# Fitting an antibody to a charged helix and its neighbouring loops

The site on this helix-turn-helix protein from Bacillota mixes lysine, arginine and glutamate with small hydrophobic patches and exposed backbone. An antibody Fv has to cover the greasy parts without burying polar groups that lack partners. Nothing here comes from an assay: structures and binding effects alike are model predictions.

Target: MVLFAQRLKEIRVSQKITQKAVAEFLNIKETSYQHYEYGKREPNYETLFKLCHYFNVSADYLLGLSDDPIIHRKEDTHEQ

Starting Fv: VH: EVQLVQSGAEVKKPGASVKVSCKASGFSLTTFGVHWVRQRPGQGLEWIGWIALHRGRLMFDPKFQGKARITVDASISTAYLELSRLRSDDTAVYYCSRLLLKYWGQGTLVTVSS VL: AVVMTQTPLSLPVTLGQPASISCKSSQSLVSSDGDTLLNWFQQRPGQSPKRLIYLASNRDSGVPDRFSGSGSGTDFTLKISRVEAEDLGVYYCWQDTFSTSTFGQGTKLEIK

Computed backbone of the complex, before any changes:
């Protein structure tokens, strides 16, 4: 089950951030951001990428594929 | 699976300090804030404070200002609660919790007795 | 500081009957974003607390649908439509506004 809207709202509230602050970061109208949290709008890949960076959470977590919020970056798994 | 594993029970004398740890597996402590909550014997839950390093946030209930310290060691995914100048009425179970208190540690009993 | 007042503090019940627990805050818990920053918890004897309801009315995954949360501004209610033996324990409301957090005193749900 895709949990994007639920997890987005929960993490924003848990980090004590306003919807206005996130909308400003995304450079969109506050009402457009609110539609993400209401489940009325889905992010494109660029928006999902920005949200993962903003909240420092993995896309797998936001989508509900994993309860692991850690971003597994290439540098974190760098082979030498 | 997300788990918060706390350090073991402590017995302290009045006036001492204690440091309780809370290790997170399955997520970063810097991403989600860590709350500390205590429960004295036979009593309700008391919120102590919250830390979120990602957002530069640190807050305490005024009752615990200057008595409690909350820190995080991100390299080992561990949060700490330190209480100073312990009194007998600080005897309690201390919990760590995350994400609007969705995930809870198992609790750490701190007993303060002479 | 926001004061959270729960009533009753002790609620004797008959299994299979409904139960209702009230929580009142000294200030509105509605954020500038319209979120109601009130959450409900259950603590069974000898266990860590468990979140039941977040943001006033959202039931957590795995929580039975006999639990429901409702309320506005400063007045909140947790309802159990049919009390089961596993529901016995203490229930807490918790506010998490952008300043500090506060628990209510707790309501002990026990057999009459």
């Amino acid at each position: 089950m895709v949990l994007f809207a639920q997890r987005l709202k929960e993490i924003r509230v848990s980090q004590k951030i306003t919807q206005k602050a996130v909308a400003e970061f995304l450079n969109i109208k506050e009402t457009s951001y609110q539609h993400y949290e209401y489940g009325k709008r889905e992010p494109n890949y660029e928006t999902l990428f920005k949200l993962c960076h903003y909240f420092n959470v993995s896309a797998d977590y936001l989508l509900g594929l994993s309860d692991d919020p850690i971003i597994h970056r290439k540098e974190d798994t760098h082979e030498q | 699976e997300v788990q918060l594993v706390q350090s073991g029970a402590e017995v302290k004398k009045p006036g001492a300090s204690v440091k309780v740890s809370c290790k997170a597996s399955g997520f970063s402590l810097t991403t989600f804030g860590v709350h500390w909550v205590r429960q004295r014997p036979g009593q309700g839950l008391e919120w102590i404070g919250w830390i979120a390093l990602h957002r530069g946030r640190l807050m305490f209930d005024p009752k615990f200002q200057g008595k409690a310290r909350i820190t995080v060691d991100a390299s080992i995914s561990t949060a700490y609660l330190e209480l100073s100048r312990l009194r007998s009425d600080d005897t309690a179970v201390y919990y760590c919790s995350r994400l609007l208190l969705k995930y809870w540690g198992q609790g750490t009993l701190v007993t303060v007795s002479s | 500081a926001v004061v959270m007042t729960q009533t009753p503090l002790s609620l004797p019940v008959t299994l299979g009957q409904p139960a209702s627990i009230s929580c009142k805050s000294s200030q509105s818990l509605v954020s500038s974003d319209g979120d109601t920053l009130l959450n409900w918890f259950q603590q069974r004897p000898g266990q860590s607390p468990k979140r039941l309801i977040y943001l006033a009315s959202n039931r957590d995954s795995g929580v039975p649908d006999r639990f429901s949360g409702s309320g506005s501004g400063t007045d909140f209610t947790l309802k159990i439509s049919r009390v089961e033996a596993e529901d016995l324990g203490v229930y807490y409301c918790w506010q998490d506004t952008f300043s500090t957090s506060t628990f209510g005193q707790g309501t002990k749900l026990e057999i009459k």

Numbering is sequential along each chain rather than by an antibody scheme. Binder residues are marked VH or VL, and unmarked residues belong to the target.

## CDR-H1 and the loops around Gln15 and Lys16

The first mutant combines VH Phe32 to Ile, VH Arg57 to Tyr and VL Tyr54 to Arg, and predicted binding is far weaker. Originally VH Phe32 rests against Ile11, Tyr61 and Pro69, while VH Arg57 hydrogen bonds to the Lys16 backbone. The mutant cannot be placed reliably, so its contacts are unknown.

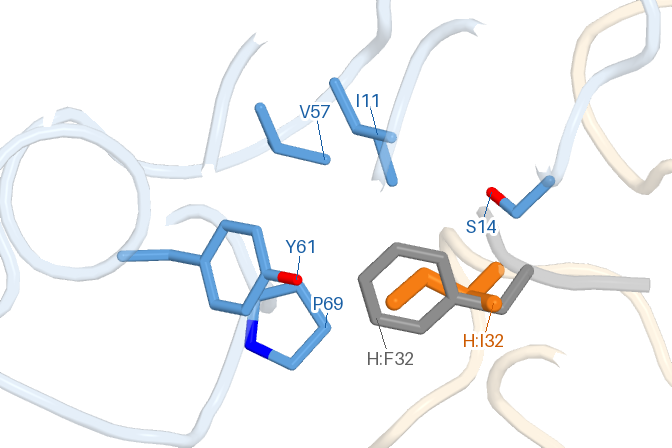
VH Phe32 to Ile near target Ile11, Tyr61 and Pro69, with the old side chain gray, the new one orange and target residues blue. These views use one predicted model apiece and draw its polar contacts as dashes; the text goes by what most predictions agree on, which may be fewer bonds.

With VH Phe32 to Leu and VH Leu100 to Gln, the modelled interaction gets weaker than in the starting design. No dependable pose emerges. VH Leu100 normally covers Val13 and Ser14, and an amide may be a poor cover for valine.

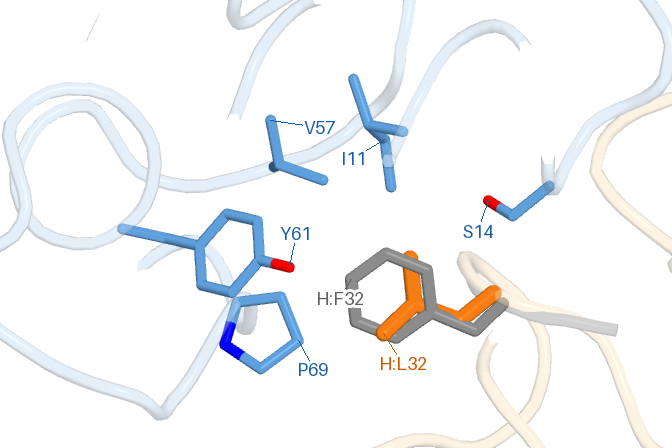
VH Phe32 to Leu near target Ile11, Tyr61 and Pro69.

Changing VH Thr31 to Gly, VH Phe32 to Leu and VL Asp96 to Trp improves the modelled interface, making this the best design so far. VL Trp96 gives up a salt bridge to Lys16 but lies against Val13 and Lys16 and hydrogen bonds to their backbone or side-chain groups. The smaller VH residues lose some packing while keeping contact with Gln15 and Pro69. Burying the indole may repay these losses, though no mutation is isolated.

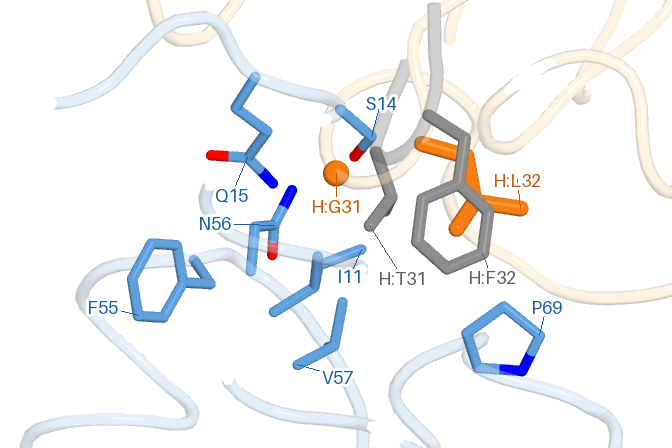
VH Thr31 to Gly and VH Phe32 to Leu near target Gln15, Asn56 and Pro69.

Adding VH Ala52 to Leu and VL Thr97 to Ser makes predicted binding stronger, and both are carried forward into the following mutants. VH Leu52 reaches Gln15, where alanine had no steady contact. VL position 97 only grazes Lys16 either way, so the leucine is the likelier contributor.

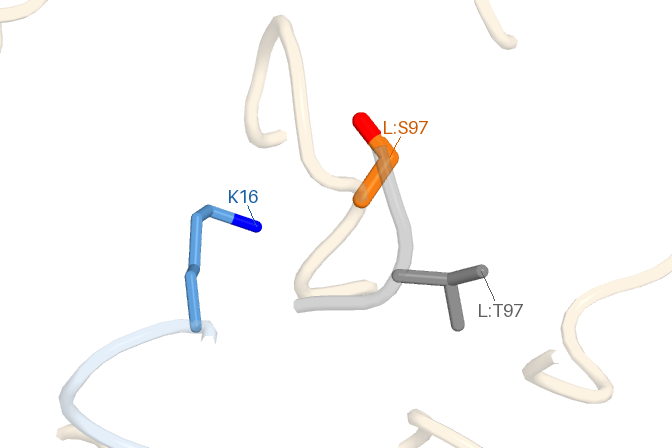
VL Thr97 to Ser beside target Lys16.

## The helix face and the Asn56 loop

The modelled interface deteriorates with VL Leu37 to Tyr, VL Leu55 to Ile and VL Ser99 to Met. Contacts with Val13 and Lys9 survive, and the methionine finds no steady partner. However, VL Asp33 loses its hold on Thr18 and the Gln19 backbone, suggesting that CDR-L1 shifts.

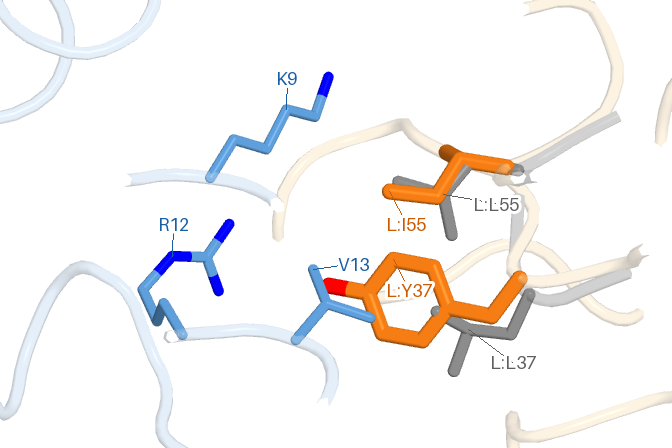
VL Leu55 to Ile and VL Leu37 to Tyr near target Lys9, Arg12 and Val13.

Reverting VH Gly31 to Thr and VH Leu32 to Phe leaves predicted binding much weaker. The larger residues regain packing against Val57, Ile11 and Tyr61, but the backbone-to-backbone hydrogen bond from VH Gly31 to Asn56 disappears, and VH Leu99 loses Ile11. The smaller pair matters here, perhaps because it lets the main chain approach more closely.

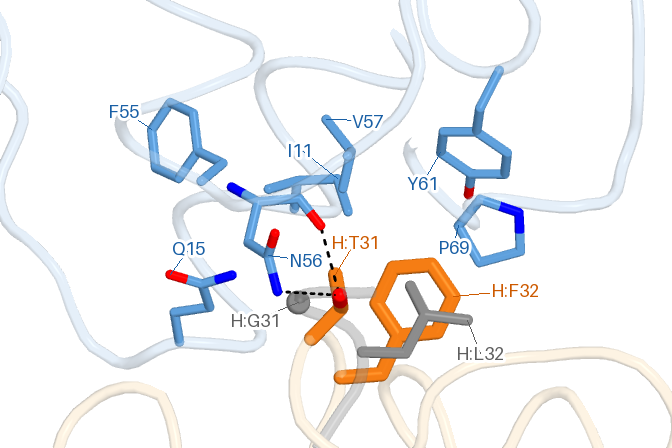
VH Gly31 to Thr and VH Leu32 to Phe near target Ile11, Asn56 and Tyr61.

For VH Leu32 to Pro, VH His54 to Phe and VL Asp33 to Asn, the modelled interaction gets weaker. Proline still touches Pro69, but phenylalanine cannot replace histidine's hydrogen bond to the target Tyr54 backbone. Neutral VL Asn33 also loses the Arg12 salt bridge and the Gln19 backbone bond. Any of these polar losses could contribute.

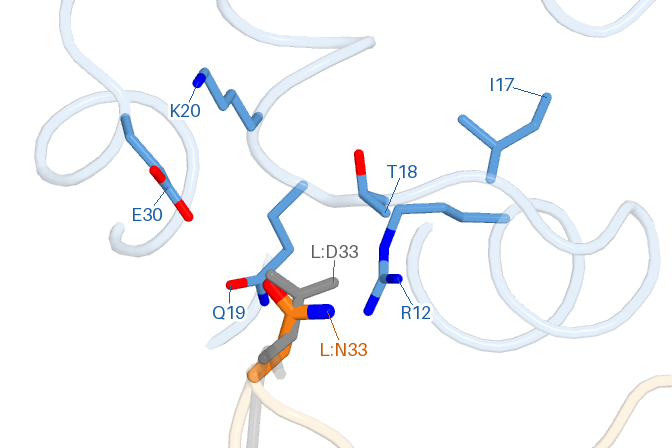
VL Asp33 to Asn near target Arg12, Gln19 and Glu30.

A mutant carrying VH Leu52 to Val, VL Asp33 to Tyr and VL Trp96 to Phe has far weaker predicted binding. Its pose is uncertain. Chemically, it shortens the side chain reaching Gln15, removes a charge facing Arg12 and deletes the indole NH that can bond to the Val13 backbone.

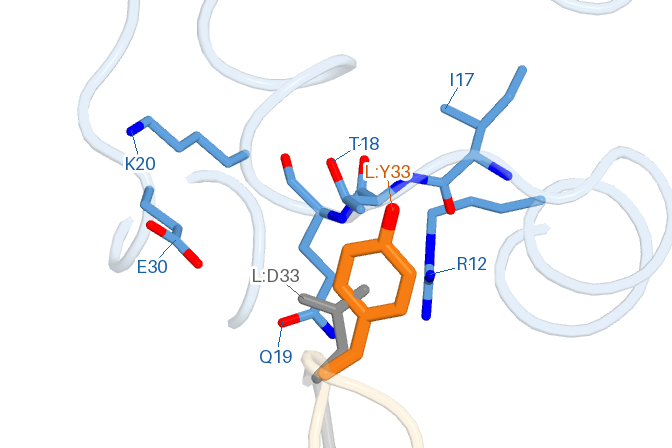
VL Asp33 to Tyr, overlaid on the earlier pose, near target Arg12, Thr18 and Gln19.

Combining VH Gly31 to Thr, VL Trp96 to Asp and VL Thr100 to Ser makes the modelled interface deteriorate. VH Thr31 only brushes Asn56, without glycine's backbone bonds. VL Asp96 recovers the Lys16 salt bridge but gives up Val13, and VL position 100 has no steady contact. The ion pair apparently does not cover the losses.

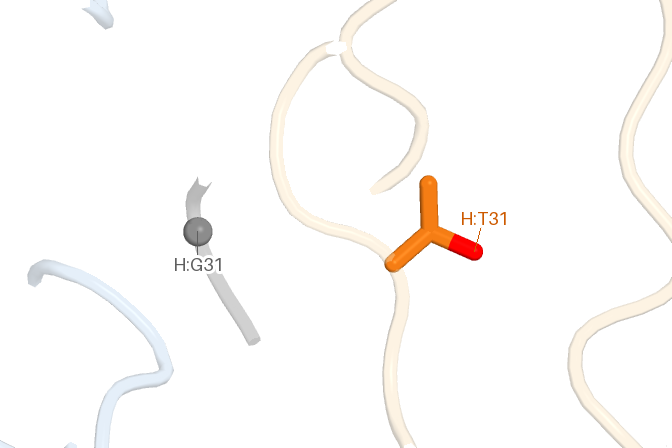
VH Gly31 to Thr, with the old binder overlaid on the new pose and no target residue near enough to draw.

## CDR-H3 and its neighbours

When a mutant takes VH Arg55 to Asp, VH Leu99 to Tyr and VH Leu100 to Glu, predicted binding is far weaker. The model settles on no trustworthy pose. VH Arg55 had bonded to Gln15 and the target Tyr54 backbone, while the leucines covered Glu10, Ile11, Val13 and Ser14. Aspartate lacks arginine's reach and donors, and glutamate could be repelled by Glu10.

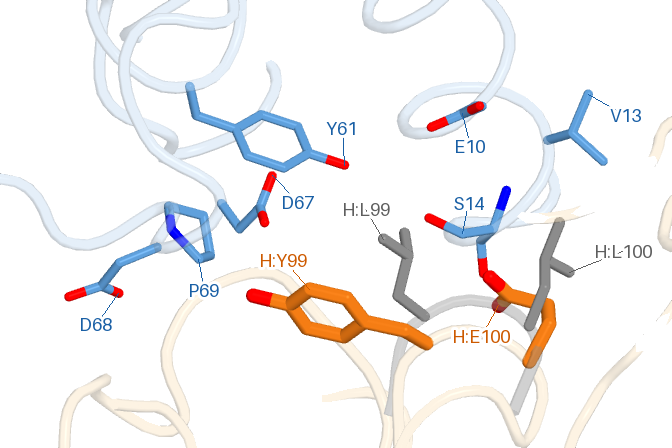
VH Leu99 to Tyr and VH Leu100 to Glu near target Glu10, Val13 and Tyr61.

The modelled interaction gets much weaker with VH Leu99 to Ile and VL Leu37 to Ala. Without a reliable pose, the reasons are guesses: branching nearer the backbone may spoil the fit against Glu10 and Ile11, and alanine may fall short of Val13.

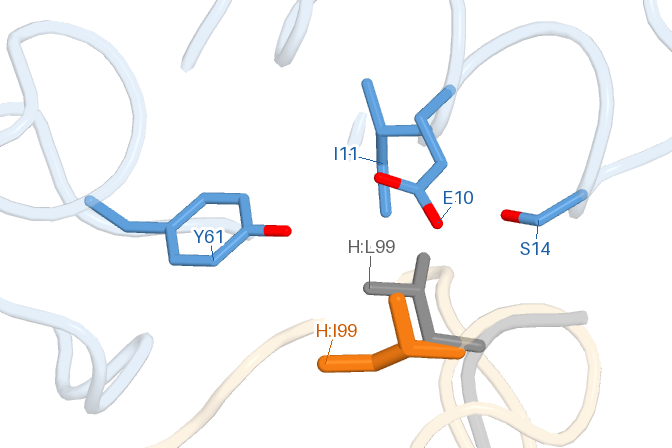
VH Leu99 to Ile, overlaid on the earlier pose, near target Glu10 and Ile11.

Pairing VH Leu99 to Phe with VL Asp35 to Tyr gives weaker predicted binding. Phenylalanine keeps leucine's partners and adds Ser14 and Tyr61. Tyrosine gains a hydrogen bond to Glu37 but forfeits salt bridges to Lys9 and Arg12, which is probably the costlier change.

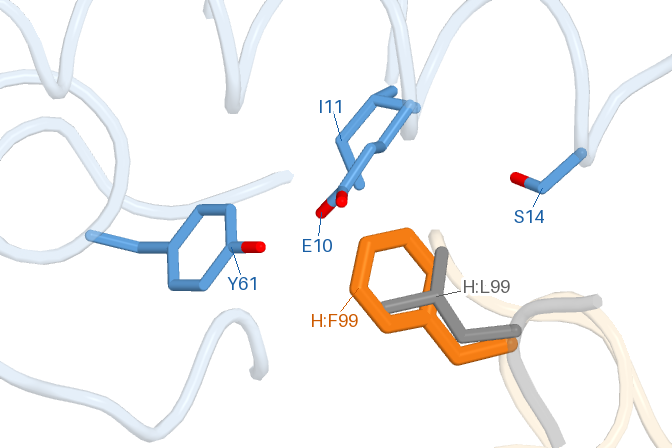
VH Leu99 to Phe among target Glu10, Ile11, Ser14 and Tyr61.

## Backbone contacts at Asn56 and Val13

With VH Gly31 to Ser, VH Leu32 to Phe and VL Trp96 to Asp, the modelled interface deteriorates sharply. Serine still bonds to Asn56, but without glycine's main-chain pairing. VH Leu99 again loses Ile11, and the indole's contacts with Val13 are gone.

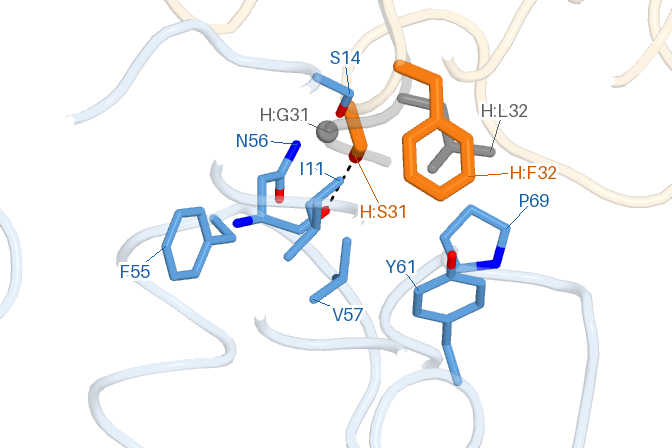
VH Gly31 to Ser and VH Leu32 to Phe near target Ile11, Asn56 and Pro69.

Predicted binding is far weaker for VH Gly31 to Thr, VH Leu52 to Asn and VL Trp96 to Asp. The main-chain pairing with Asn56 and the indole on Val13 are again missing. In addition, VH Asn52 scarcely reaches Gln15, and VH Trp50 loses it. Uncovering Gln15 may explain why this fares worse than the earlier mutant with the same threonine and aspartate reversions.

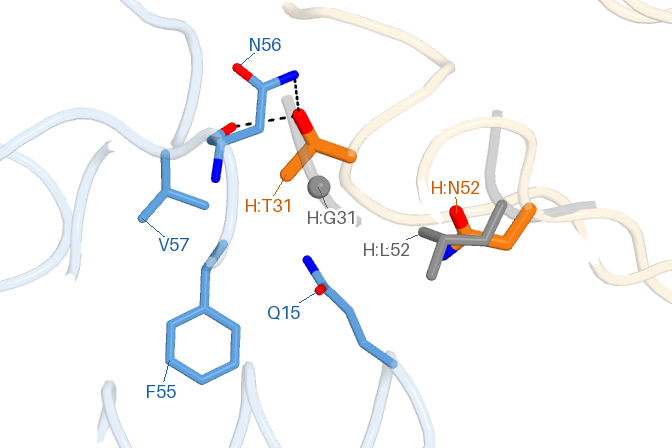
VH Gly31 to Thr and VH Leu52 to Asn near target Gln15, Phe55 and Asn56.

## Glu10, Lys9 and the rim

Changing VH Leu100 to Lys and VH Lys102 to Met makes the modelled interaction much weaker. No convincing pose results. As with glutamine and glutamate at VH position 100, a polar group may suit Val13 poorly, although each comes with other mutations.

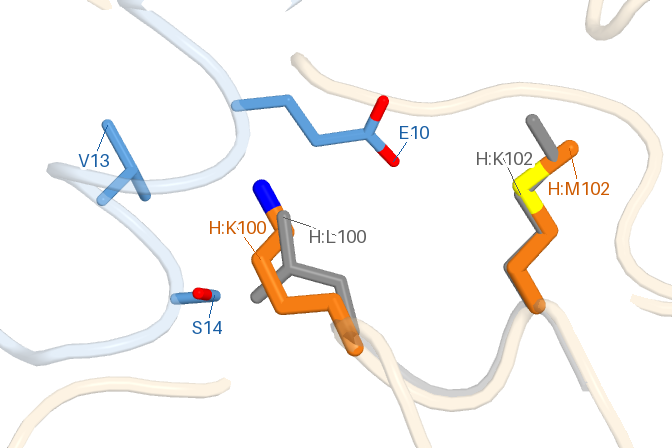
VH Leu100 to Lys and VH Lys102 to Met, overlaid on the earlier pose, near target Glu10, Val13 and Ser14.

VH Thr30 to Asp together with VL Leu55 to His leaves predicted binding far weaker. The original residues skim Asn56 and rest on Lys9, respectively. The mutant cannot be positioned with confidence, and those modest contacts do not explain so large a loss.

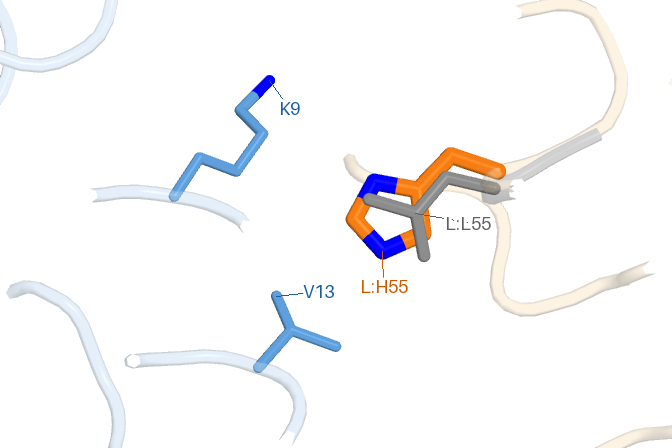
VL Leu55 to His, overlaid on the earlier pose, near target Lys9 and Val13.

The modelled interface deteriorates greatly with VH Gly26 to Ala, VH Trp50 to Arg and VL Phe98 to Trp. The pose is unresolved. Of the original residues, VH Trp50 has the firmest contact, against Gln15, and arginine there would bring positive charge near Lys16, a plausible penalty.

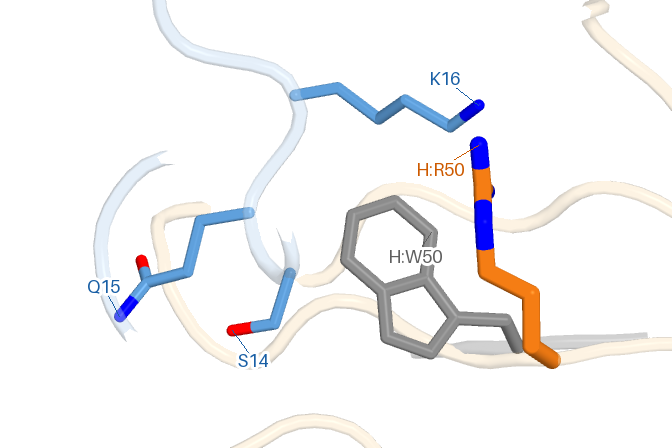
VH Trp50 to Arg near target Ser14, Gln15 and Lys16.

With VH Lys102 to Ala, VL Ser32 to Lys and VL Thr100 to Ser, predicted binding is stronger, and the mutations are kept. VH position 102 only grazes Glu10 before and after, and neither new VL residue has a steady contact. VH Leu100 gains packing against Glu10, perhaps because CDR-H3 settles differently, but the contacts do not clearly explain the gain.

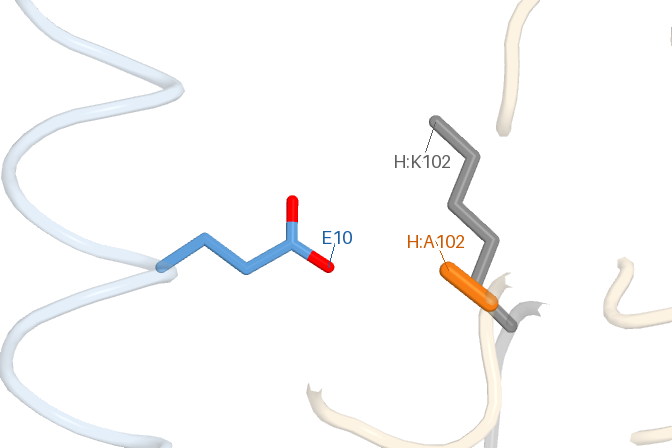
VH Lys102 to Ala beside target Glu10.

## The whole interface

That last mutant is the best overall, with far stronger predicted binding than the start. It carries Gly31, Leu32, Leu52 and Ala102 in VH, and Lys32, Trp96, Ser97 and Ser100 in VL.

Final Fv: VH: EVQLVQSGAEVKKPGASVKVSCKASGFSLTGLGVHWVRQRPGQGLEWIGWILLHRGRLMFDPKFQGKARITVDASISTAYLELSRLRSDDTAVYYCSRLLLAYWGQGTLVTVSS VL: AVVMTQTPLSLPVTLGQPASISCKSSQSLVSKDGDTLLNWFQQRPGQSPKRLIYLASNRDSGVPDRFSGSGSGTDFTLKISRVEAEDLGVYYCWQWSFSSSTFGQGTKLEIK

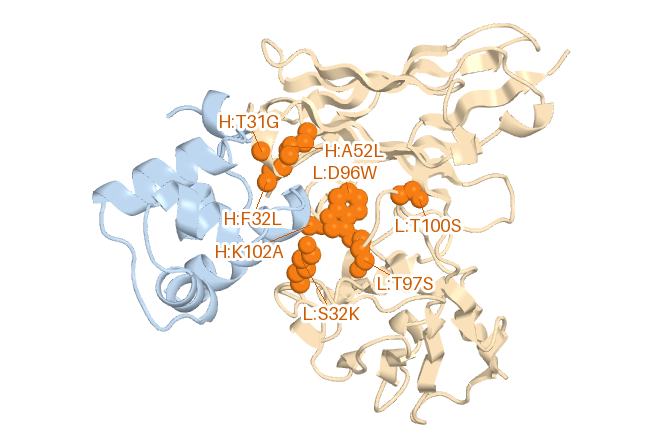
The final complex, with the target pale blue, the binder pale orange and side chains that differ from the start as orange spheres.

The predictions favor hydrophobic cover along the helix: leucines at VH 99, VH 100 and VL 37 over Glu10, Ile11 and Val13, with VH Trp50 and VH Leu52 against Gln15. At VL 96 they favor tryptophan, which offers both packing and hydrogen bonds to target backbone. In CDR-H1 they prefer the compact pairing of VH Gly31 and VH Leu32, with the main chain meeting Asn56.

Around that core, the favored designs keep VL Asp33 and VL Asp35 facing the Lys9 and Arg12 patch, VL Arg51 opposite Glu10, and VH Arg55 bonding to Gln15 and the target Tyr54 backbone. Since the mutations come in groups, single positions remain less certain than the pattern. That pattern argues against polar residues at VH 100, bulkier pairs at VH 31 and 32, removing the CDR-L1 acids, and trading VL Trp96 for a salt bridge.